# Tuning an antibody against an archaeal nucleotidyltransferase domain

Target, the polymerase beta nucleotidyltransferase domain-containing protein from Methanosarcinales: MDETPTTLDEIAGKIVNTIHPEKIIIFGSPAYSEPTEKSDIGILVIMETAKREIERIVVVNKLIREHRKKIDFNILVKTPAEVKHRLEICDPVISETISIGKVLARRKITHKTTKPLIT

Starting antibody, heavy then light variable domain, each numbered sequentially from its own first residue: VH: EVQLVESGGGLVQPGGSLRLSCAASGFIFLDDDMHWVRQAPGKGLEWVASIDPYLGFTSYADSVKGRFTISADTSKNTAYLQMNSLRAEDTAVYYCAREVQYGPLFGALAYWGQGTLVTVSS VL: DIQMTQSPSSLSASVGDRVTITCRASQSIFITVAWYQQKPGKAPKLLIYSSTKLHSGVPSRFSGSRSGTDFTLTISSLQPEDFATYYCQQSNALTVTFGQGTKVEIK

Structure prediction before any mutation:
Amino acid sequence: MDETPTTLDEIAGKIVNTIHPEKIIIFGSPAYSEPTEKSDIGILVIMETAKREIERIVVVNKLIREHRKKIDFNILVKTPAEVKHRLEICDPVISETISIGKVLARRKITHKTTKPLIT
Amino acid sequence: EVQLVESGGGLVQPGGSLRLSCAASGFIFLDDDMHWVRQAPGKGLEWVASIDPYLGFTSYADSVKGRFTISADTSKNTAYLQMNSLRAEDTAVYYCAREVQYGPLFGALAYWGQGTLVTVSS
Amino acid sequence: DIQMTQSPSSLSASVGDRVTITCRASQSIFITVAWYQQKPGKAPKLLIYSSTKLHSGVPSRFSGSRSGTDFTLTISSLQPEDFATYYCQQSNALTVTFGQGTKVEIK
């Protein structure tokens, strides 16, 4: 209560606690401050999964439904292998996301848990 | 104690190749991102390449794309920079740096090696 | 493509002067900026992280501030050991961007 979590911290927490991703990356402007309806914000969730991509996106959209009432997020959910392949072929969307995005959560290997990277 | 030690620099002719190593110790190698940063004589710092050693993601500066390859051997806690098709403008001191991903220094390049000199000259 | 425009490129100052160095991000950023000091023949040394926070062991005459996309490093009273080159830096998900550098010379 002493520190007010940002909207992005709340989003990261909901995703982490439910689907335990390897990494969450947010991109767009202005992605680090309080997002507004005018913000063009994308969220890349990186997780191991056998589900089809559309099914992954539905899950994430449901988790952040309350936040989506205020901000139109562009959601991508990829496996680590899919991201690695896209980077190897210089996919412009994934390459830009990795190069200019901010990591909101990352799995810590020594504890095998995903933690929000809160400021 | 965190240590980063670069090696593999030297004199090479244009069009040649070199492989740089950055041996890391004193931290969990898989938890952090590793970067190569270079500095030409009398010039500023220029980011070259980065790797997430856990997920295997890499990224490169436009000036080196297609010529340089960053990699990591997690069993040896070592990052590498394979430099091919070297040009005179690649002459620089090459540093490896660790980007801290947890704790109060999150996001900072708090740890740097001493650098290794690469000279590309005919 | 995020660019960090650092100014001035060089400056001359006397011991005791207040020195201000500015970096401007080319667009809105959501990452923090760090500031580094580099002396000839040495690796860069972290001074400021998270735009405003002083790294351990760095003298309190160094401070960082932010206003929108403008980031500032201030040395309140320049000392002889502060003559060096200073760089701002921002980190993205898997890239790093440096400013062009500011050389601080003794007058």
């Amino acid at each position: 209560m002493d520190e007010t979590p940002t909207t992005l911290d709340e989003i990261a927490g909901k995703i982490v606690n439910t689907i335990h991703p390897e990494k969450i990356i947010i991109f767009g402007s202005p992605a680090y401050s309080e997002p507004t309806e005018k913000s063009d914000i994308g969220i890349l969730v990186i997780m191991e999964t056998a589900k089809r991509e559309i099914e992954r996106i539905v899950v994430v959209n449901k988790l952040i439904r309350e936040h989506r009432k205020k901000i139109d997020f562009n959601i991508l959910v990829k496996t680590p292998a899919e991201v690695k392949h896209r980077l190897e072929i210089c996919d412009p969307v994934i390459s830009e996301t990795i190069s200019i995005g901010k990591v909101l959560a990352r799995r810590k290997i020594t504890h095998k848990t995903t933690k929000p990277l809160i400021t | 104690e965190v240590q980063l030690v670069e090696s593999g620099g030297g004199l090479v002719q244009p069009g040649g190749s070199l492989r740089l190593s950055c041996a890391a110790s004193g931290f969990i190698f898989l938890d952090d991102d590793m970067h190569w940063v270079r500095q030409a004589p009398g010039k500023g710092l220029e980011w070259v390449a980065s790797i997430d050693p856990y997920l295997g993601f890499t990224s490169y500066a436009d000036s080196v794309k297609g010529r340089f390859t960053i990699s990591a051997d997690t069993s040896k806690n070592t990052a590498y920079l394979q430099m091919n098709s070297l040009r005179a403008e690649d002459t620089a001191v090459y540093y490896c740096a660790r980007e801290v991903q947890y704790g109060p220094l999150f996001g900072a390049l708090a740890y740097w090696g001493q650098g290794t000199l690469v000279t590309v000259s005919s | 493509d995020i660019q960090m425009t650092q100014s001035p490129s060089s400056l001359s100052a006397s011991v005791g002067d207040r020195v201000t160095i500015t970096c401007r991000a080319s667009q809105s950023i959501f990452i923090t900026v760090a500031w580094y000091q580099q002396k000839p023949g040495k690796a860069p040394k972290l001074l400021i992280y998270s735009s405003t926070k002083l790294h351990s062991g760095v003298p309190s005459r160094f401070s960082g501030s932010r206003s929108g996309t403008d980031f500032t490093l201030t040395i309140s009273s320049l000392q002889p050991e502060d003559f060096a080159t200073y760089y701002c830096q921002q980190s993205n998900a898997l890239t790093v961007t440096f400013g062009q550098g500011t050389k601080v010379e003794i007058k």

Every structure and every effect on binding described here is computed, read from a structure prediction model's scoring of the interface, and none has been measured.

## Round 1: heavy Asp31 to Asn

Heavy Asp31 sits in the first heavy-chain loop, CDR-H1. Its backbone hydrogen-bonds to target Arg106, while its side chain hydrogen-bonds to the backbone of target Ile109 and rests against that residue. The mutation removes a negative charge and keeps nearly the same size.

Relative to the working design, the Asp31 to Asn variant is predicted to bind better, so it is carried forward. Asn31 keeps all of these contacts. Nearby, heavy Leu30 gains target Thr113 and Thr114, and heavy Tyr54 trades a hydrogen bond to target Glu22 for packing on Pro116. The contacts at position 31 itself do not explain the gain.

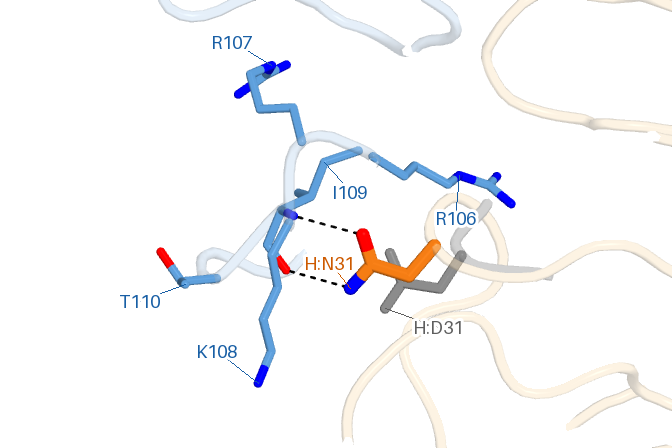
Heavy Asp31 to Asn, with the old side chain in gray, the new one in orange and target residues, including Arg106 and Ile109, in blue. These views use one predicted model apiece and draw its polar contacts as dashes; the text counts only contacts that most of the models share.

## Round 2: heavy Ile28 to Leu and Phe57 to Arg

Ile28, in CDR-H1, packs on target Ile109. Phe57, in CDR-H2, fills a largely greasy patch made by target Ile46, Val83, Lys84, Leu87 and Ile98. One mutation swaps two similar nonpolar residues; the other puts a positive charge where an aromatic ring was.

Judged against the working design, the double variant's predicted hold on the target is far looser, and the working design stays as it was. The model cannot place this variant reliably, so there are no new contacts to read. Arginine's charge probably suits the greasy patch poorly, especially beside Lys84, though the two mutations are not tested apart.

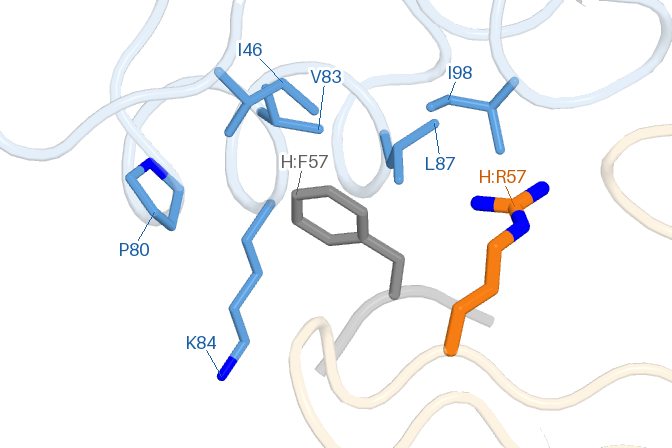
Heavy Phe57 to Arg, near target Ile46, Pro80, Val83, Lys84, Leu87 and Ile98.

## Round 3: heavy Asp52 to Tyr

Asp52, in CDR-H2, forms salt bridges with two target residues, Lys23 and Arg106. Tyrosine is larger, aromatic and uncharged.

The Asp52 to Tyr variant's predicted grip on the target is much looser than before, and the mutation is dropped. Again the model gives no dependable placement. With a single mutation, the comparison is clean: the likely reason is that tyrosine cannot replace the negative charge facing two positive residues.

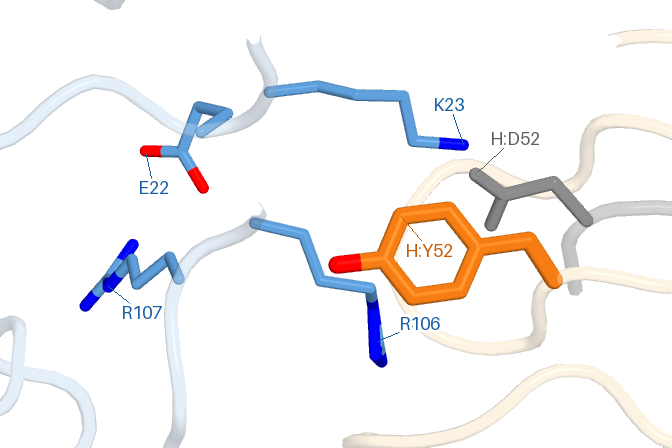
Heavy Asp52 to Tyr, near target Glu22, Lys23, Arg106 and Arg107.

## Round 4: heavy Asp33 to Asn

Asp33, in CDR-H1, also makes a salt bridge with target Arg106. This mutation, too, removes a negative charge, but almost without changing size.

Introduced into this binder, Asp33 to Asn is a predicted improvement for binding, and it joins the working design. Yet Asn33 makes only slight contact with Arg106, and light Asn92 loses a hydrogen bond to the backbone of target Ile100. The contacts do not explain this gain. In the model, at least, a negative charge at this position seems dispensable.

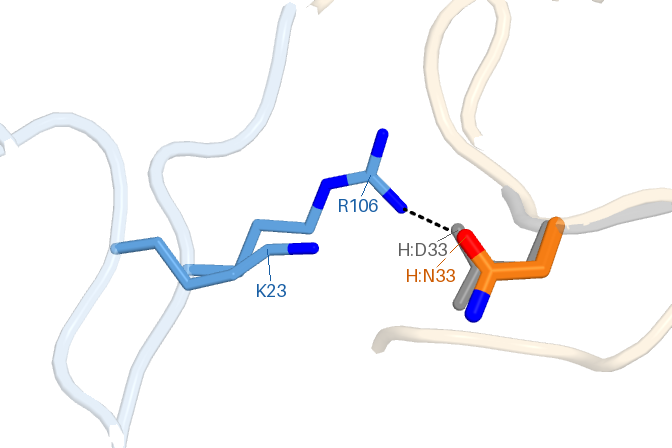
Heavy Asp33 to Asn, near target Lys23 and Arg106.

## Round 5: heavy Asn31 to Asp and Tyr102 to Leu

The first mutation reverses round 1. Asn31 holds target Arg106 and Ile109 as before. Tyr102, in CDR-H3, packs on target Arg106, Arg107 and Lys108, and its side chain hydrogen-bonds to the backbone of the last two.

Relative to the working design, the pair is predicted to bind worse, and it is not kept. Asp31 retains its contacts and adds packing on Lys108, but Leu102 has no lasting contact and the whole pose shifts. Leucine cannot form tyrosine's side-chain hydrogen bonds, which may account for part of the loss; the share due to Asp31 is unknown.

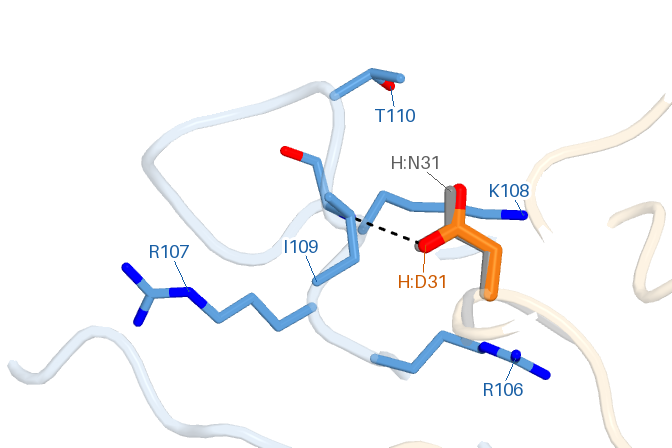
Heavy Asn31 to Asp, near target Arg106, Arg107, Lys108, Ile109 and Thr110.

## Round 6: heavy Asn31 to Thr and Leu55 to Glu

Asn31 has the same contacts with target Arg106 and Ile109. Leu55, in CDR-H2, packs on target Glu22, Pro80 and Leu117. The mutations put a smaller polar residue at 31 and a negative charge at 55.

Judged against the working design, the double variant's hold on the target is predicted to be far looser, so the working design is unchanged. The model settles on no trustworthy arrangement. A charged glutamate next to Glu22 and two nonpolar residues is a plausible culprit, but Thr31 may contribute.

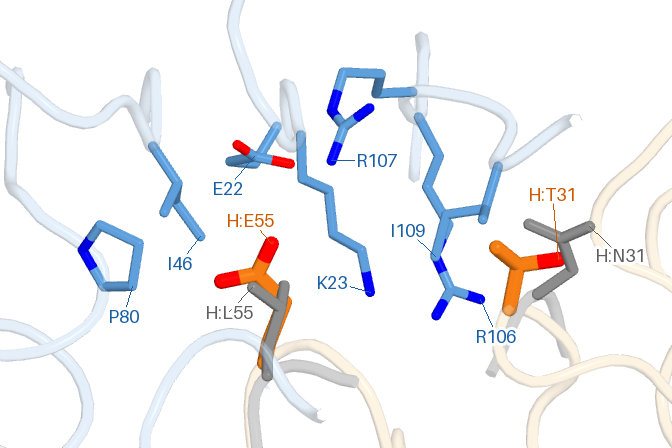
Heavy Asn31 to Thr and Leu55 to Glu, laid onto the earlier design's pose, near target Glu22, Pro80, Arg106 and Ile109.

## Round 7: heavy Pro104 to Val and light Ala93 to Asn

Pro104, in CDR-H3, has no lasting contact with the target. Light Ala93, in CDR-L3, packs on target Ile25 and Ile98 and pairs backbone to backbone with Gly101.

The double variant's predicted grip on the target is tighter than before, and both mutations are carried forward. Val104 now packs on target Leu8, Asp9 and Leu104. Asn93 keeps the Gly101 pairing and Ile25, adds packing on Val103, and hydrogen-bonds through its side chain to Lys23 and to the backbone of Ile98. Both positions gain contacts, so this round alone cannot divide the credit.

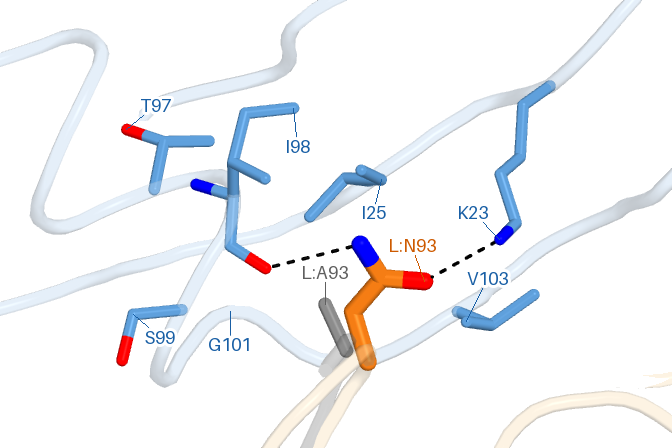
Light Ala93 to Asn, near target Lys23, Ile25, Ile98, Gly101 and Val103.

## Round 8: heavy Leu30 to Gly and Asp52 to Asn

Leu30, in CDR-H1, packs on target Ile109, Thr113, Thr114 and Pro116, and its backbone hydrogen-bonds to Arg106. Asp52 still has its salt bridges with Lys23 and Arg106. One mutation removes a side chain, the other a charge.

Introduced into this binder, the pair is a large predicted setback for binding, and it is rejected. Neither new residue keeps a stable contact, the pose shifts, and Asn31 loses its hold on Arg106 and Ile109. Losing both a greasy side chain and a paired charge probably hurts, in unknown proportion.

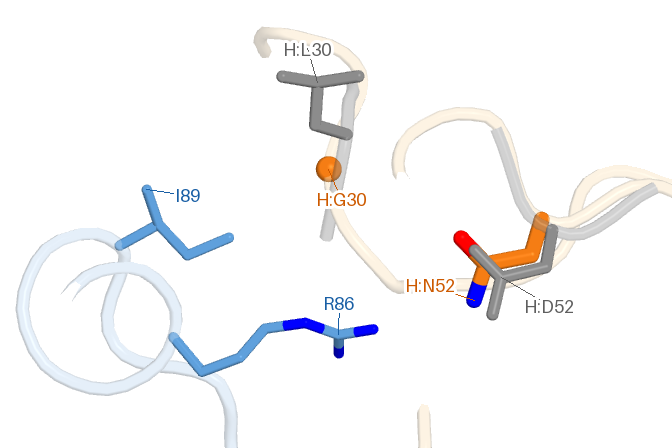
Heavy Leu30 to Gly and Asp52 to Asn, with the old binder laid onto the new pose, near target Arg86 and Ile89.

## Round 9: heavy Asn31 to Asp and light Thr95 to Ile

Aspartate returns to position 31, where Asn31 contacts target Arg106, Lys108 and Ile109. Light Thr95, in CDR-L3, packs on target Ser99, pairs with it backbone to backbone, and hydrogen-bonds to its backbone through the side chain.

Relative to the working design, the pair is predicted to bind worse, and the working design stands. Asp31 reproduces every contact of Asn31. Ile95 packs on Ser99 and Ile100 but loses both hydrogen bonds to Ser99. Isoleucine's nonpolar side chain cannot replace threonine's hydrogen bond, a possible part of the loss.

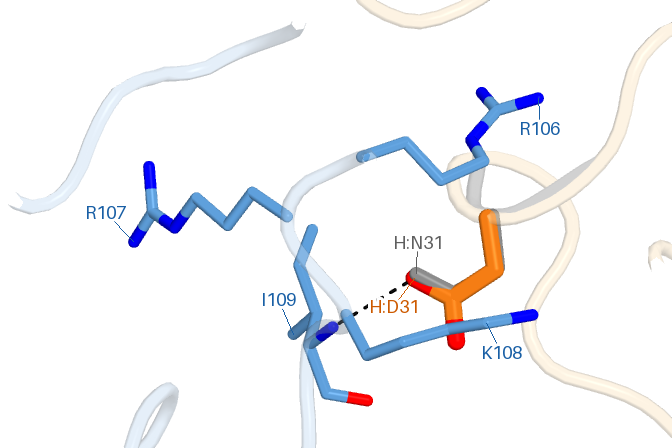
Heavy Asn31 to Asp, near target Arg106, Arg107, Lys108 and Ile109.

## Round 10: heavy Ser59 to Asp and light Leu94 to Met

Ser59, in CDR-H2, hydrogen-bonds to target Ser99. Light Leu94, in CDR-L3, pairs backbone to backbone with the same Ser99.

Judged against the working design, the double variant's predicted hold on the target is firmer, and both mutations are kept. Asp59 preserves its hydrogen bond, and Met94 preserves its pairing while adding packing on Ile98 and Ser99. Methionine's long nonpolar side chain may help here, but the two mutations are never separated.

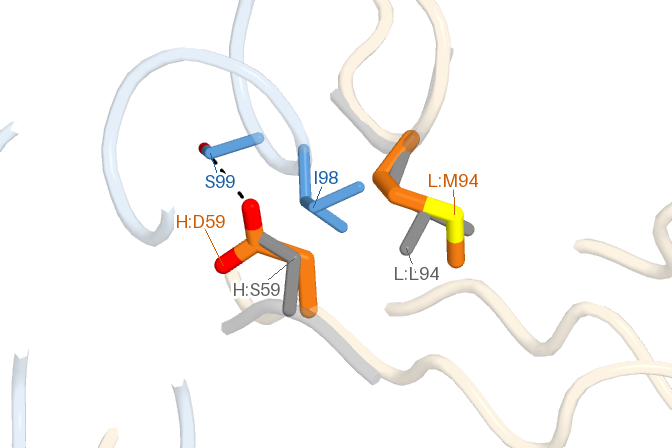
Light Leu94 to Met and heavy Ser59 to Asp, near target Ile98 and Ser99.

## Round 11: heavy Leu55 to Val and light Ser28 to Arg

Leu55 now packs on target Lys23 and Pro80. Light Ser28, in CDR-L1, hydrogen-bonds through its side chain to the backbone of target Ser33.

The double variant's predicted grip on the target is looser than before, so neither mutation is adopted. Val55 loses Lys23 and Pro80 and only grazes Leu117 and Ile118. Arg28 pairs by backbone with Tyr32 and packs on Ser33. Valine's shorter side chain may simply reach less of the target.

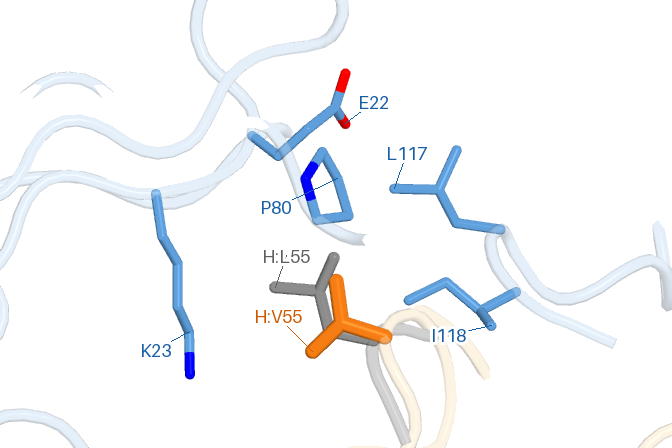
Heavy Leu55 to Val, near target Glu22, Lys23, Pro80, Leu117 and Ile118.

## Round 12: heavy Leu55 to Thr and light Asn92 to Tyr

Leu55 has the same two partners, Lys23 and Pro80. Light Asn92, in CDR-L3, packs on target Ile100 and hydrogen-bonds to Lys102. The mutations bring a smaller, more polar residue and a much bulkier one.

Introduced into this binder, the pair is a severe predicted setback for binding, and it is discarded. The model finds no reliable placement. Tyrosine's bulk may not fit where asparagine does, but Thr55 could be equally responsible.

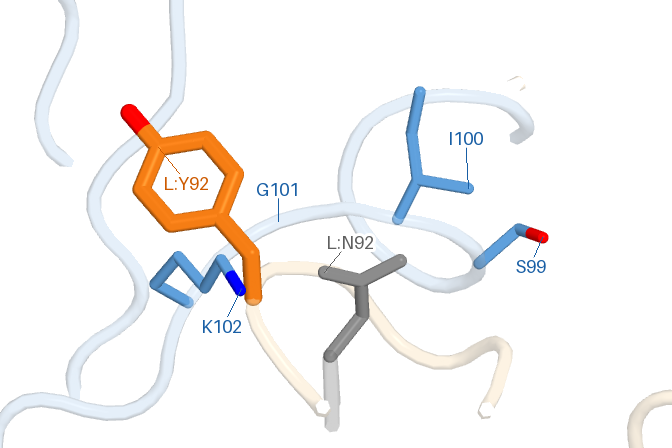
Light Asn92 to Tyr, laid onto the earlier design's pose, near target Ser99, Ile100, Gly101 and Lys102.

## Round 13: heavy Tyr54 to Trp and light Thr95 to Val

Tyr54, in CDR-H2, packs on target Ile109, Pro116 and Leu117 and pairs by backbone with Leu117 and Ile118. Light Thr95 pairs by backbone with Ser99.

Relative to the working design, the pair is predicted to bind about the same, and the working design is retained. Trp54 exchanges the Pro116 and Leu117 contacts for a hydrogen bond to Glu22 and packing on Arg107. Val95 keeps its pairing and adds Ile100. Gains and losses may roughly cancel.

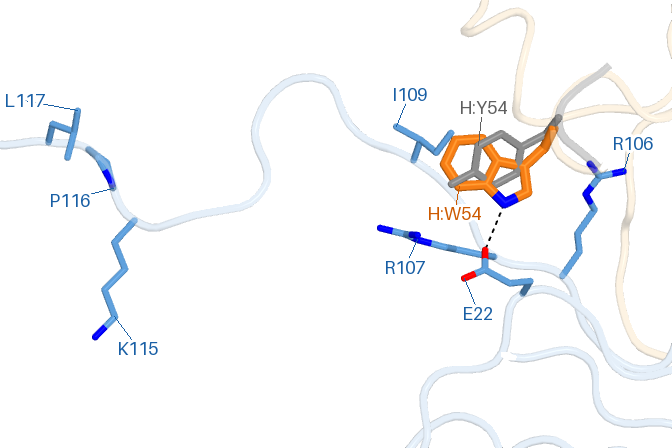
Heavy Tyr54 to Trp, near target Glu22, Arg107, Ile109, Pro116 and Leu117.

## Round 14: heavy Val104 to Pro

This mutation undoes half of round 7. Val104 packs on target Leu8, Asp9 and Leu104.

Judged against the working design, the Val104 to Pro variant's predicted hold on the target is far looser, and valine stays. Pro104 has no lasting contact, and neighboring heavy Leu105 loses Leu8. Losing valine's nonpolar contacts with two target leucines is the likely reason. Valine's predicted value in the present design is now isolated.

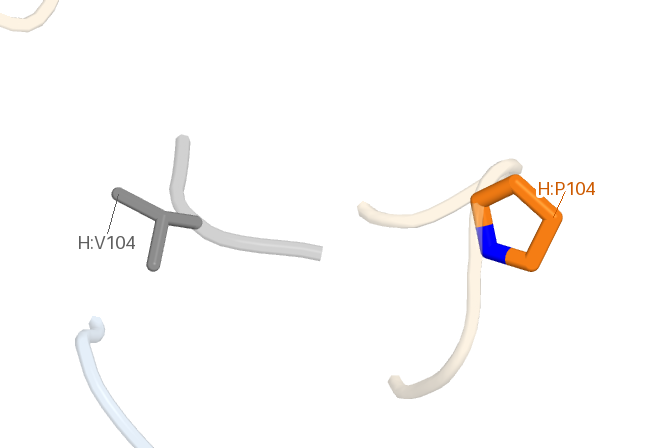
Heavy Val104 to Pro, with the old binder laid onto the new pose and no target residue close enough to draw.

## Round 15: light Asn93 to Leu

Asn93 hydrogen-bonds to target Lys23 and to the backbone of Ile98, packs on Ile25 and Val103, and pairs by backbone with Gly101. Leucine is similar in size but nonpolar.

The Asn93 to Leu variant's predicted grip on the target is looser than before, and asparagine stays. Leu93 keeps Ile25 and the Gly101 pairing and packs on Ile98, but both side-chain hydrogen bonds disappear, as leucine cannot form them. That is the probable cause, although contacts with Arg106 also rearrange.

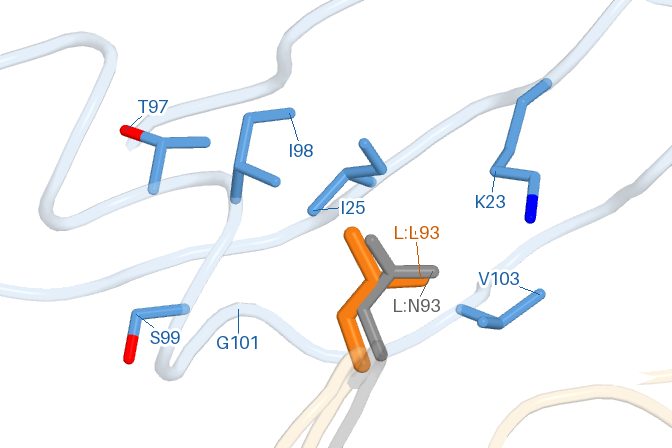
Light Asn93 to Leu, near target Lys23, Ile25, Ile98, Gly101 and Val103.

## Round 16: heavy Asp32 to Arg and light Phe30 to Leu

Heavy Asp32, in CDR-H1, only brushes target Arg106. Light Phe30, in CDR-L1, packs on target Leu8, Ile26, Ile41 and Lys102, and its backbone hydrogen-bonds to Lys102.

Introduced into this binder, the pair is a predicted setback for binding, and it is not carried forward. Arg32 touches Arg106 as lightly as before, while Leu30 keeps only Ile26. The smaller, non-aromatic side chain probably covers less of the patch, though a positive charge brought near Arg106 may also count.

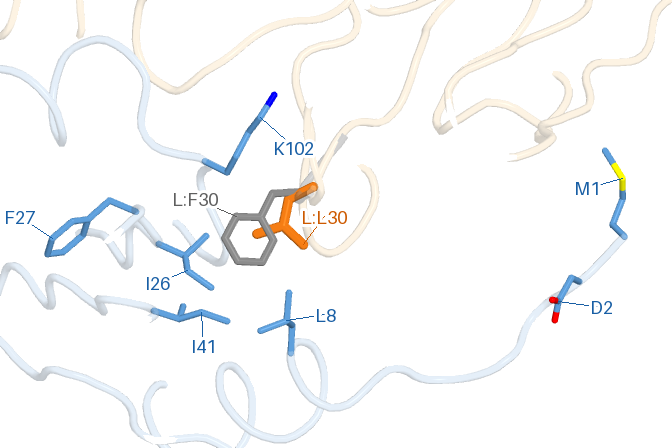
Light Phe30 to Leu, near target Leu8, Ile26, Ile41 and Lys102.

## The final design

The best design is the one standing after round 10, predicted to bind far better than the start. It carries heavy Asn31, Asn33, Asp59 and Val104, and light Asn93 and Met94.

Final antibody, heavy then light: VH: EVQLVESGGGLVQPGGSLRLSCAASGFIFLNDNMHWVRQAPGKGLEWVASIDPYLGFTDYADSVKGRFTISADTSKNTAYLQMNSLRAEDTAVYYCAREVQYGVLFGALAYWGQGTLVTVSS VL: DIQMTQSPSSLSASVGDRVTITCRASQSIFITVAWYQQKPGKAPKLLIYSSTKLHSGVPSRFSGSRSGTDFTLTISSLQPEDFATYYCQQSNNMTVTFGQGTKVEIK

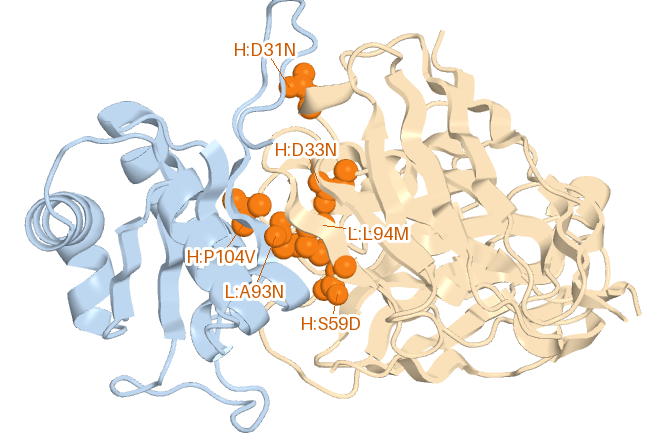
The whole final complex, with the target in pale blue, the binder in pale orange and the changed side chains as orange spheres.

## What this target wants from a binder

The predictions favor a negative charge at heavy 52, facing target Lys23 and Arg106: tyrosine alone fares far worse there, and asparagine does too, though only as part of a pair. More acid is not always better, since asparagine is preferred to aspartate at heavy 33 and 31.

Nonpolar side chains suit the greasy patches. Valine at heavy 104 has the clearest support. Leucine at heavy 30 and 55 and phenylalanine at heavy 57 and light 30 also look valuable, but their replacements were tested only in pairs. The same doubt covers tyrosine at heavy 102.

Along target residues 98 to 102, the light chain favors polar contacts and backbone pairing. Asparagine at light 93 is predicted to outperform leucine, and asparagine at light 92 seems safer than tyrosine. Met94 and heavy Asp59 arrived together, so their separate worth is open. The main things the predictions advise against are charges in greasy patches, shortened side chains at packing positions, and the loss of Asp52.